The target was a YCII-related domain-containing protein from Pseudomonadota.

Target sequence: MDINDNARGLLAKMLQKALYVALRTPNDLSRFGELLEAHLQWAIAAEQRGELFASGPFVEEGGAPGALGGMSIVRASSMEEAQQILARDPFIREGVYLPSIRKWLLMEGGVTVTLRFSDQSYLLR

Starting antibody Fv, numbered sequentially along each chain: VH: QVQLVQSGAEVKKPGASVKVSCKASGYSLSKYGINWMRQAPGQGLEWMGWILAYFRLSKYADKFQGRVTFTLDTSISTAYMELSRLRSDDTAVYYCARTGGDISGFLYWGQGTLVTVSS VL: DVVMTQSPLSLPVTLGQPASISCRSSQSVVSEVGINFLHWYLQKPGQSPQLLIYKASNRASGVPDRFSGSGSGTDFTLKISRVEAEDVGVYYCMQSFQQPRTFGQGTKLEIK

The two are predicted to dock like this:
Amino acid sequence: MDINDNARGLLAKMLQKALYVALRTPNDLSRFGELLEAHLQWAIAAEQRGELFASGPFVEEGGAPGALGGMSIVRASSMEEAQQILARDPFIREGVYLPSIRKWLLMEGGVTVTLRFSDQSYLLR
Amino acid sequence: QVQLVQSGAEVKKPGASVKVSCKASGYSLSKYGINWMRQAPGQGLEWMGWILAYFRLSKYADKFQGRVTFTLDTSISTAYMELSRLRSDDTAVYYCARTGGDISGFLYWGQGTLVTVSS
Amino acid sequence: DVVMTQSPLSLPVTLGQPASISCRSSQSVVSEVGINFLHWYLQKPGQSPQLLIYKASNRASGVPDRFSGSGSGTDFTLKISRVEAEDVGVYYCMQSFQQPRTFGQGTKLEIK
Repeated sequence: MDINDNARGLLAKMLQKALYVALRTPNDLSRFGELLEAHLQWAIAAEQRGELFASGPFVEEGGAPGALGGMSIVRASSMEEAQQILARDPFIREGVYLPSIRKWLLMEGGVTVTLRFSDQSYLLR
Repeated sequence: QVQLVQSGAEVKKPGASVKVSCKASGYSLSKYGINWMRQAPGQGLEWMGWILAYFRLSKYADKFQGRVTFTLDTSISTAYMELSRLRSDDTAVYYCARTGGDISGFLYWGQGTLVTVSS
Repeated sequence: DVVMTQSPLSLPVTLGQPASISCRSSQSVVSEVGINFLHWYLQKPGQSPQLLIYKASNRASGVPDRFSGSGSGTDFTLKISRVEAEDVGVYYCMQSFQQPRTFGQGTKLEIK
């Protein structure tokens, strides 16, 4: 691949943080209701352990969240570690959704945090 | 004490329809999906599909699409399977089944309903 | 559809002897996180099927430890270390990796 010097320079300045993206494709949605709470508890615990970068269901207009699947982005040092983290998700463990996992380099984008002293609140943008 | 109790045996003629009931107790039918299987005499098991109240969603195996309908009446905790345009090769024991929470696979089964289709 | 092929289809066994049943799937039933969506059931004469093994190797509650499951991907095995009279019936493997869910043809275990 021919990458010119200007493009190479731009790429060299970017974040290049390795993360693992799991797309959740519906498989046995008949078990969604019985496992939802356990899944949410897994997600909160994974977030608290620093394993979960971001996660959520896909939403279709007029549809229930998660009927078409969802996505989890995990912090892991290897594909094997990412697989182990995701295997503990009750939705994946029990086959409500099947995961498709890819290593992803976070290159560009941003998060803005507004802190407000008057009510000790924050906003993410 | 999860329990699934099915309606009694049925004898039908070709071209008729049959509706098998599956009454659930020991849990909320609105939360867990009900799967349906059948087993022809002396044959193996065949998955027909499932219904889930939560999403108001049903899945049918392609083989039965257009002939089978799953419904629920949550007020009486009962699932139904209706199979139309019956043929002699629809003679089978029909089962409802449910998974067991953290345990994959079908942990709880109804007792089965024999449907005989003969001319 | 994923075709599940069991071997043997008929399994006469002497009491107290081991038994082994093979299940092969036409496509892999292992997820990208290494979980095998393969389950084993026993249907005793005149009864509904009962779950023995889930996710290839986990015994369901109340299943004796003489039952064990192994395998991954497309090749799976159910073993009974010492066959007892109560083990008579038809054994089925089933995959839950893909819809439609599909069962093997069954293996009829009989006491010689």

All structures and binding effects described here came from computation rather than measurement.

The first step, light-chain Phe97→Leu, sent computed binding down. In the starting design, this phenylalanine in CDR-L3 lay against Leu98 on a strand of the target. With leucine in its place, the complex could not be modelled reliably, leaving no new contacts to compare. Both side chains are hydrophobic, so the greater reach or flat face of the ring may have mattered. The starting design remained the reference, the best design so far and the basis for the next comparison.

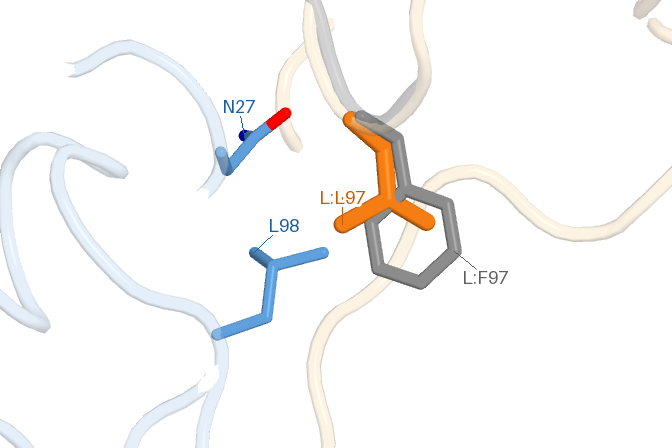
Light-chain Phe97→Leu is shown with the old side chain in gray, the new one in orange, and target Asn27 and Leu98 in blue. In every panel, a dashed line is a polar contact in that particular model; the text goes by what most predictions agree on, which may be fewer bonds.

The second step combined light-chain Ile35→Tyr with light-chain Gln99→Tyr, and computed binding went up. In CDR-L1, Ile35 had touched Arg93 on a target helix. Tyr35 kept that contact, extended to target Ala87 and formed a hydrogen bond to its backbone. In CDR-L3, Tyr99 preserved the glutamine's hydrogen bond to the backbone of target Asn27 while also resting against that loop residue. Elsewhere, heavy-chain Ser104 gained a hydrogen bond to target Arg31, and heavy-chain Lys31 lost touch with target Gly33. Tyrosine's pairing of a broad ring with a hydroxyl plausibly suited both sites, although neither replacement could be credited alone. Both were carried into the new reference.

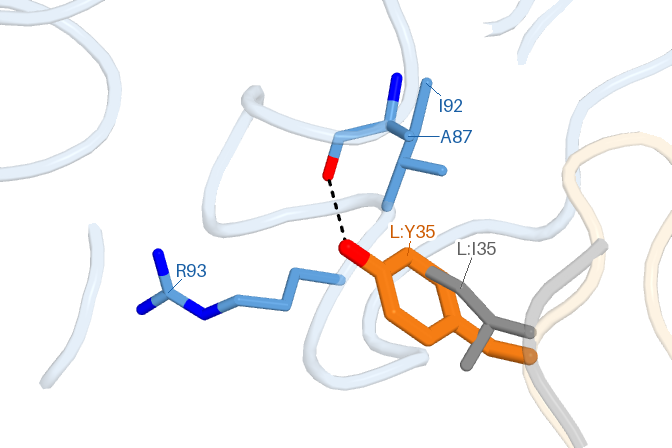
Light-chain Ile35→Tyr appears beside target Ala87, Ile92 and Arg93.

Heavy-chain Tyr32→Arg, in CDR-H1, left computed binding essentially unchanged. The tyrosine had leaned against Glu34 on a target helix, and arginine maintained the contact while adding a salt bridge. However, heavy-chain Trp50 drew away from target Leu29 and Ser30, and heavy-chain Thr99 lost its hydrogen bond to target Arg31. Those losses, or the cost of stripping water from the paired charges, may have cancelled the gain. The reference kept its tyrosine.

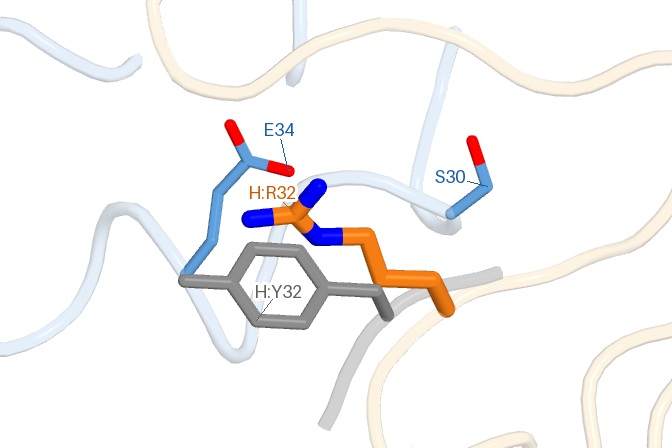
Heavy-chain Tyr32→Arg is drawn with target Ser30 and Glu34.

With heavy-chain Ser104→Glu, in CDR-H3, computed binding fell steeply. The serine had been hydrogen-bonded to both Arg31 and Glu94 of the target, a role suited to a hydroxyl that can accept as well as donate. The variant gave no trustworthy binding arrangement, so any explanation remained tentative. Glutamate may have been too long for the site, and it could have brought a negative charge close to target Glu94. The replacement was discarded.

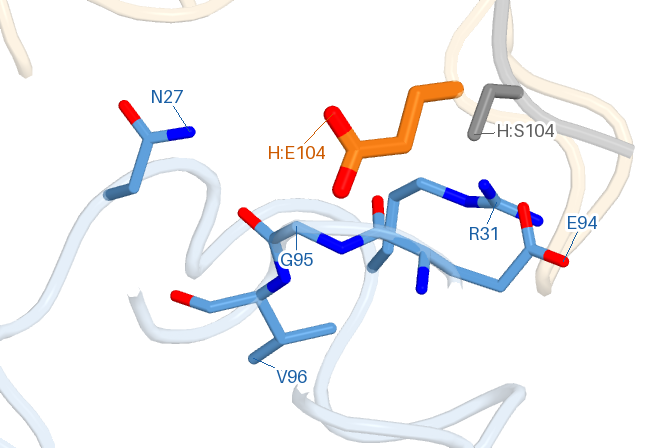
Heavy-chain Ser104→Glu is overlaid on the earlier design's pose, among target Asn27, Arg31, Glu94, Gly95 and Val96.

The fifth step paired heavy-chain Trp50→Ser with light-chain Arg101→Thr, and computed binding went down. The tryptophan in CDR-H2 had covered target Leu29 and Ser30, while the arginine in CDR-L3 had supplied a hydrogen bond to target Asn27. Neither new residue held a consistent contact with the target. Heavy-chain Tyr54 picked up a contact with target Gly33, but heavy-chain Ser104 lost its bond to target Arg31. The shorter side chains probably could not span the gap, though their separate shares of the decline were unknown. Neither was retained.

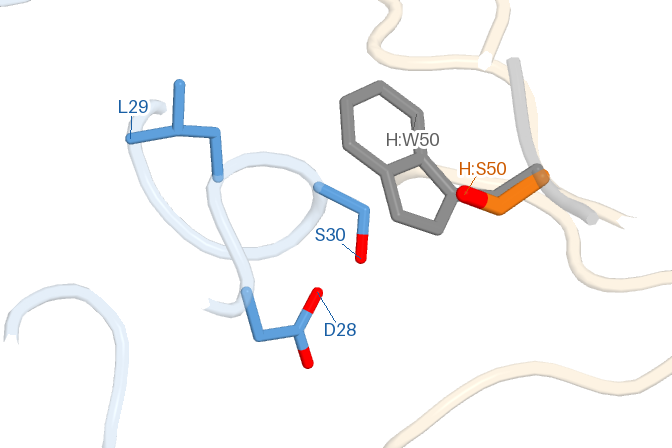
Heavy-chain Trp50→Ser is seen alongside target Asp28, Leu29 and Ser30.

Light-chain Tyr35→Glu lowered computed binding. Glutamate still touched target Arg93, but formed no salt bridge with it and gave up both the packing against target Ala87 and the hydrogen bond to its backbone. New contacts from heavy-chain Lys31 to target Gly33 and Glu34, and from light-chain Val33 to target Ile92, did not make up the difference. This part of the helix appeared to reward the reach and surface of tyrosine more than an opposite charge near its arginine. Tyr35 stayed in the reference.

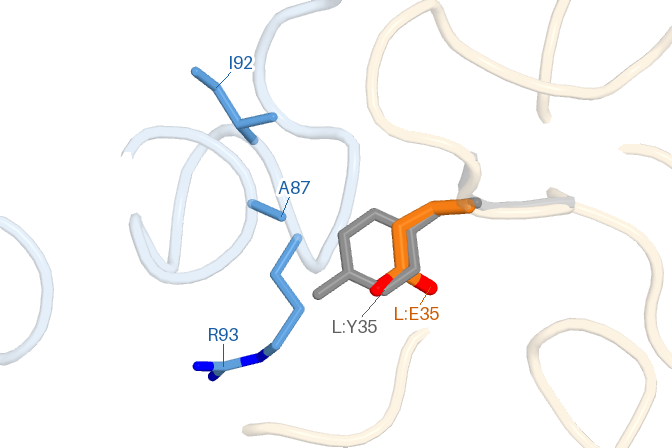
Light-chain Tyr35→Glu is shown next to target Ala87, Ile92 and Arg93.

The seventh step introduced heavy-chain Ser104→Arg, and computed binding declined. In place of the serine's hydrogen bonds to target Arg31 and Glu94, arginine bonded only to Arg31, and did so through its own backbone. Heavy-chain Thr99 also lost its hydrogen bond to that target residue. Since side chains of either charge had now fared worse than serine, size seemed a likelier common cause than the sign of the charge. The reference was left as it was.

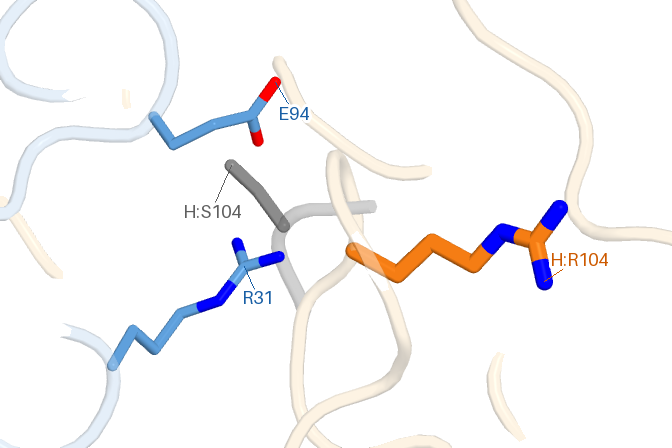
Heavy-chain Ser104→Arg is pictured with target Arg31 and Glu94.

After heavy-chain Leu52→Val, in CDR-H2, computed binding rose. Leucine had rested against Ser30 on a target helix, and valine did the same, so the contacts did not explain the improvement. One possibility was that a shorter, less flexible side chain sat more comfortably at this close approach. The valine variant became the reference.

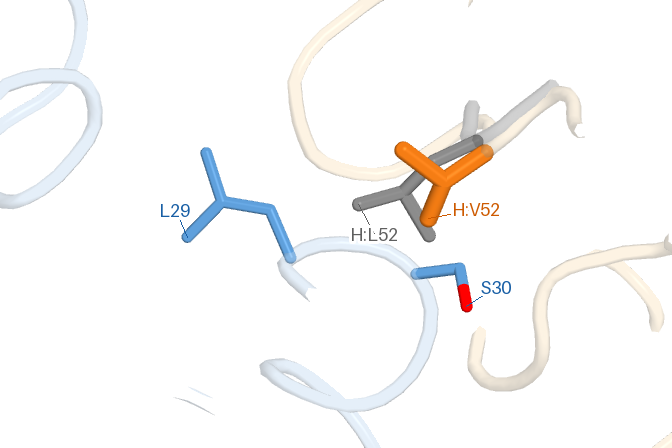
Heavy-chain Leu52→Val appears with target Leu29 and Ser30.

At the same position, heavy-chain Val52→Asn held computed binding about level. Asparagine stayed against target Ser30 and added hydrogen bonds to the target backbone at Leu29 and Ser30, while heavy-chain Tyr54 gained a contact with target Leu36. An amide must give up bonds to water to make such interactions, which may explain the lack of net benefit. Taken together, leucine, valine and asparagine suggested that compactness mattered more here than polarity. Valine was kept.

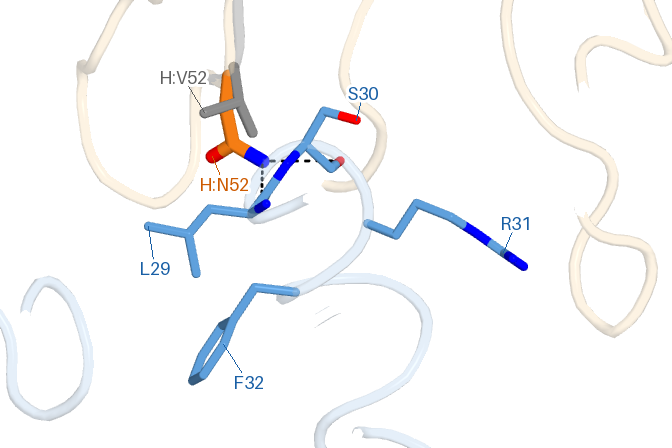
Heavy-chain Val52→Asn is drawn beside target Leu29, Ser30, Arg31 and Phe32.

The tenth step, heavy-chain Ser104→Phe, drove computed binding far down. The ring pressed against target Arg31 and Glu94 but could not replace the serine's hydrogen bonds to them. The backbones of heavy-chain Lys31 and Gly101 also lost their hydrogen bonds to target Glu34. A bulky nonpolar group probably crowded this charged site and disturbed its surroundings. Acidic, basic and aromatic replacements had all fallen short, consistent with a need for a small polar residue, and serine remained.

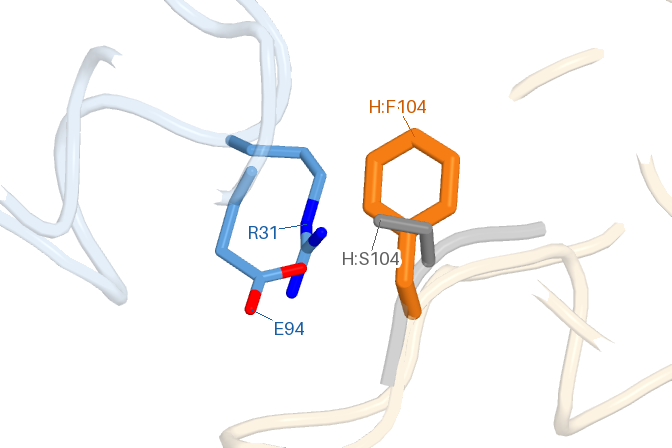
Heavy-chain Ser104→Phe is shown alongside target Arg31 and Glu94.

When heavy-chain Ile103→Trp was combined with light-chain Tyr35→Phe, computed binding went down. The isoleucine in CDR-H3 had only grazed target Arg31 and Glu94, and the tryptophan made a hydrogen bond to Arg31 through its backbone rather than its ring. Light-chain Phe35 preserved the packing against target Ala87 and Arg93 but, lacking a hydroxyl, lost the bond to the Ala87 backbone. That loss was a plausible cause, although a penalty from the bulky tryptophan could not be excluded. Both replacements were set aside.

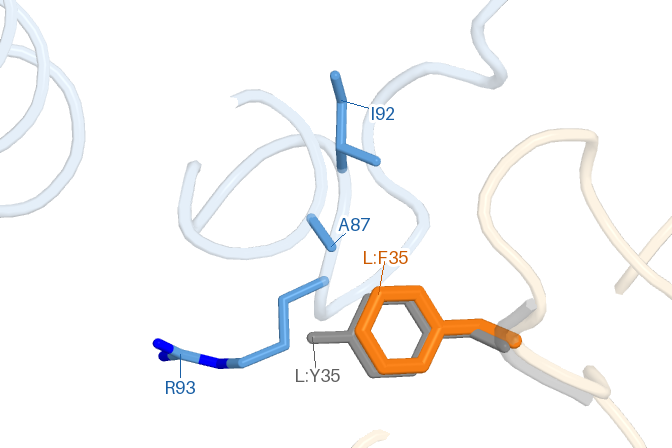
Light-chain Tyr35→Phe is seen with target Ala87, Ile92 and Arg93.

Light-chain Val33→Met, in CDR-L1, brought computed binding down. Valine had nestled among target Gln83 and Ala87, on a helix, and Pro99, on a strand. Methionine retained these partners and reached farther, to target Ile101. Its neighbour, light-chain Glu32, meanwhile lost its backbone hydrogen bond to target Gln83, its contact with target Ser100 and its hydrogen bond to the backbone of target Ile101. The longer side chain seemed to have gained its extra contact by dislodging a well-placed neighbour. The reference retained valine.

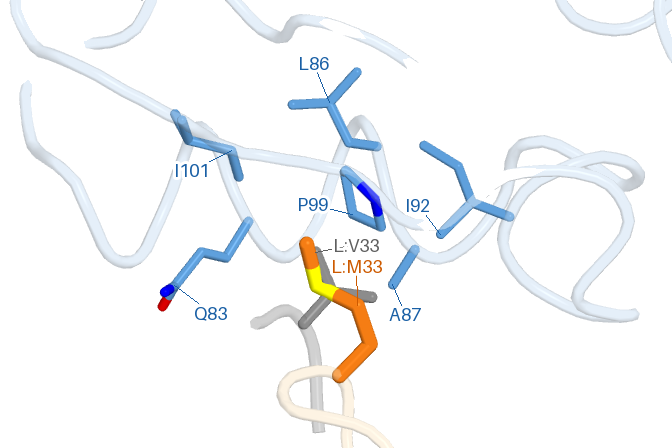
Light-chain Val33→Met is pictured among target Gln83, Leu86, Ala87, Ile92, Pro99 and Ile101.

Heavy-chain Lys31→Tyr, in CDR-H1, made no appreciable difference to computed binding. In the reference, lysine engaged target Glu34 through a hydrogen bond between their backbones. Tyrosine preserved it and added a contact with target Gly33. Because the bond did not involve the side chain, the position could presumably tolerate quite different residues. The replacement was not carried forward.

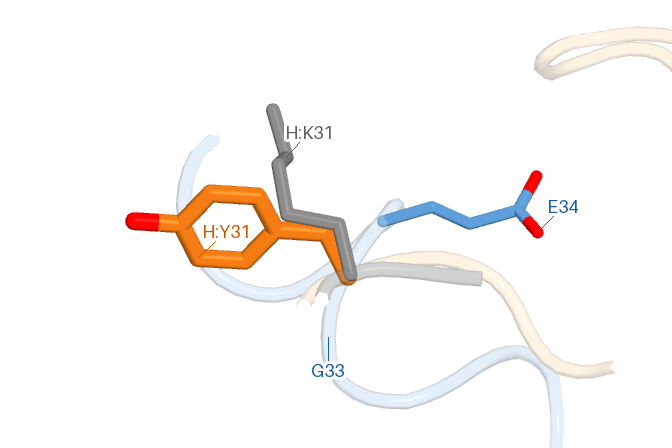
Heavy-chain Lys31→Tyr appears next to target Gly33 and Glu34.

The fourteenth step was heavy-chain Phe55→Ile, in CDR-H2, and computed binding went up. Phenylalanine had spread across target Leu29, Phe32, Ala64, Gly66 and Ala67, whereas isoleucine touched only the hydrophobic helix residues Leu29 and Phe32. Heavy-chain Leu57 now also reached target Leu29, and heavy-chain Lys31 lost its backbone bond to target Glu34. The smaller, branched side chain may have let the loop settle more closely around Leu29, although the contacts alone did not establish this. The variant became the reference.

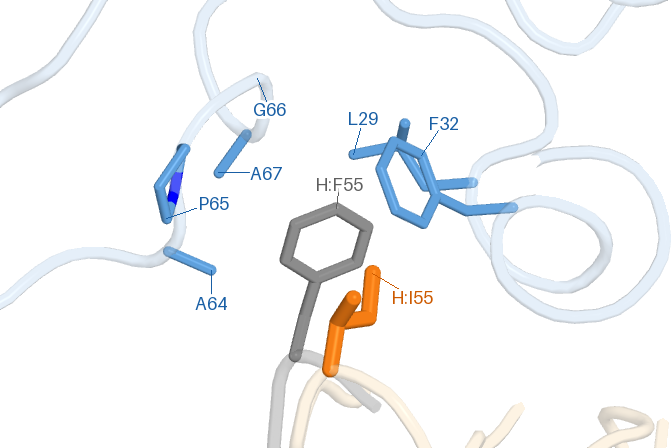
Heavy-chain Phe55→Ile is drawn with target Leu29, Phe32 and the stretch from Ala64 to Ala67.

That design was the best overall, with computed binding far above the starting level and a confidently predicted interface. It carried heavy-chain Leu52→Val and Phe55→Ile together with light-chain Ile35→Tyr and Gln99→Tyr.

Final sequence: VH: QVQLVQSGAEVKKPGASVKVSCKASGYSLSKYGINWMRQAPGQGLEWMGWIVAYIRLSKYADKFQGRVTFTLDTSISTAYMELSRLRSDDTAVYYCARTGGDISGFLYWGQGTLVTVSS VL: DVVMTQSPLSLPVTLGQPASISCRSSQSVVSEVGYNFLHWYLQKPGQSPQLLIYKASNRASGVPDRFSGSGSGTDFTLKISRVEAEDVGVYYCMQSFQYPRTFGQGTKLEIK

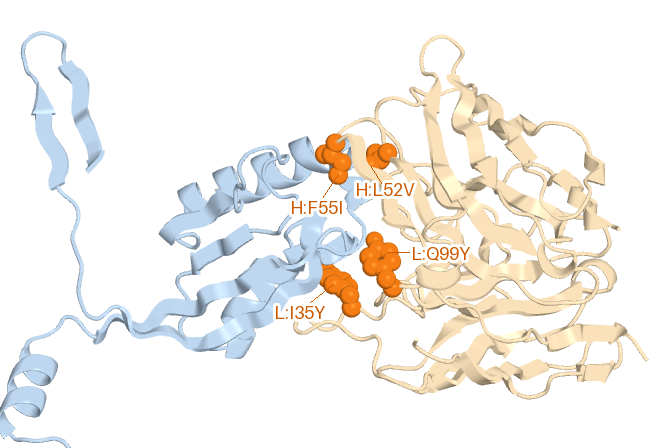
The whole final complex is shown with the target in pale blue, the antibody in pale orange, and the side chains that differ from the start as orange spheres.

Along the target stretch from Leu29 to Glu34, the predictions favored close packing by the heavy chain: a compact residue such as valine or asparagine at position 52, isoleucine over phenylalanine at 55, and probably a large ring at 50, though that position was changed only in a pair. Heavy-chain Thr99 and the backbones of Gly33 and Gly101 supplied hydrogen bonds, while heavy-chain positions 31 and 32 each tolerated the replacement tried. The clearest preference was for a small polar residue at heavy-chain position 104, where serine sat by target Arg31 and Glu94 and remained bonded to the latter in the final model.

On the light chain, the predictions favored tyrosine at position 35 against target Ala87 and Arg93, phenylalanine at 97 against target Leu98, and a short hydrophobic residue at 33 that left neighbouring Glu32 in place. Light-chain Tyr99 and Arg101 provided hydrogen bonds to target Asn27, although neither was tested alone. The changes to avoid, by these predictions, were a large or charged side chain at heavy-chain position 104, loss of the rings at light-chain positions 35 and 97, and new contacts gained at the expense of a neighbour's hydrogen bonds.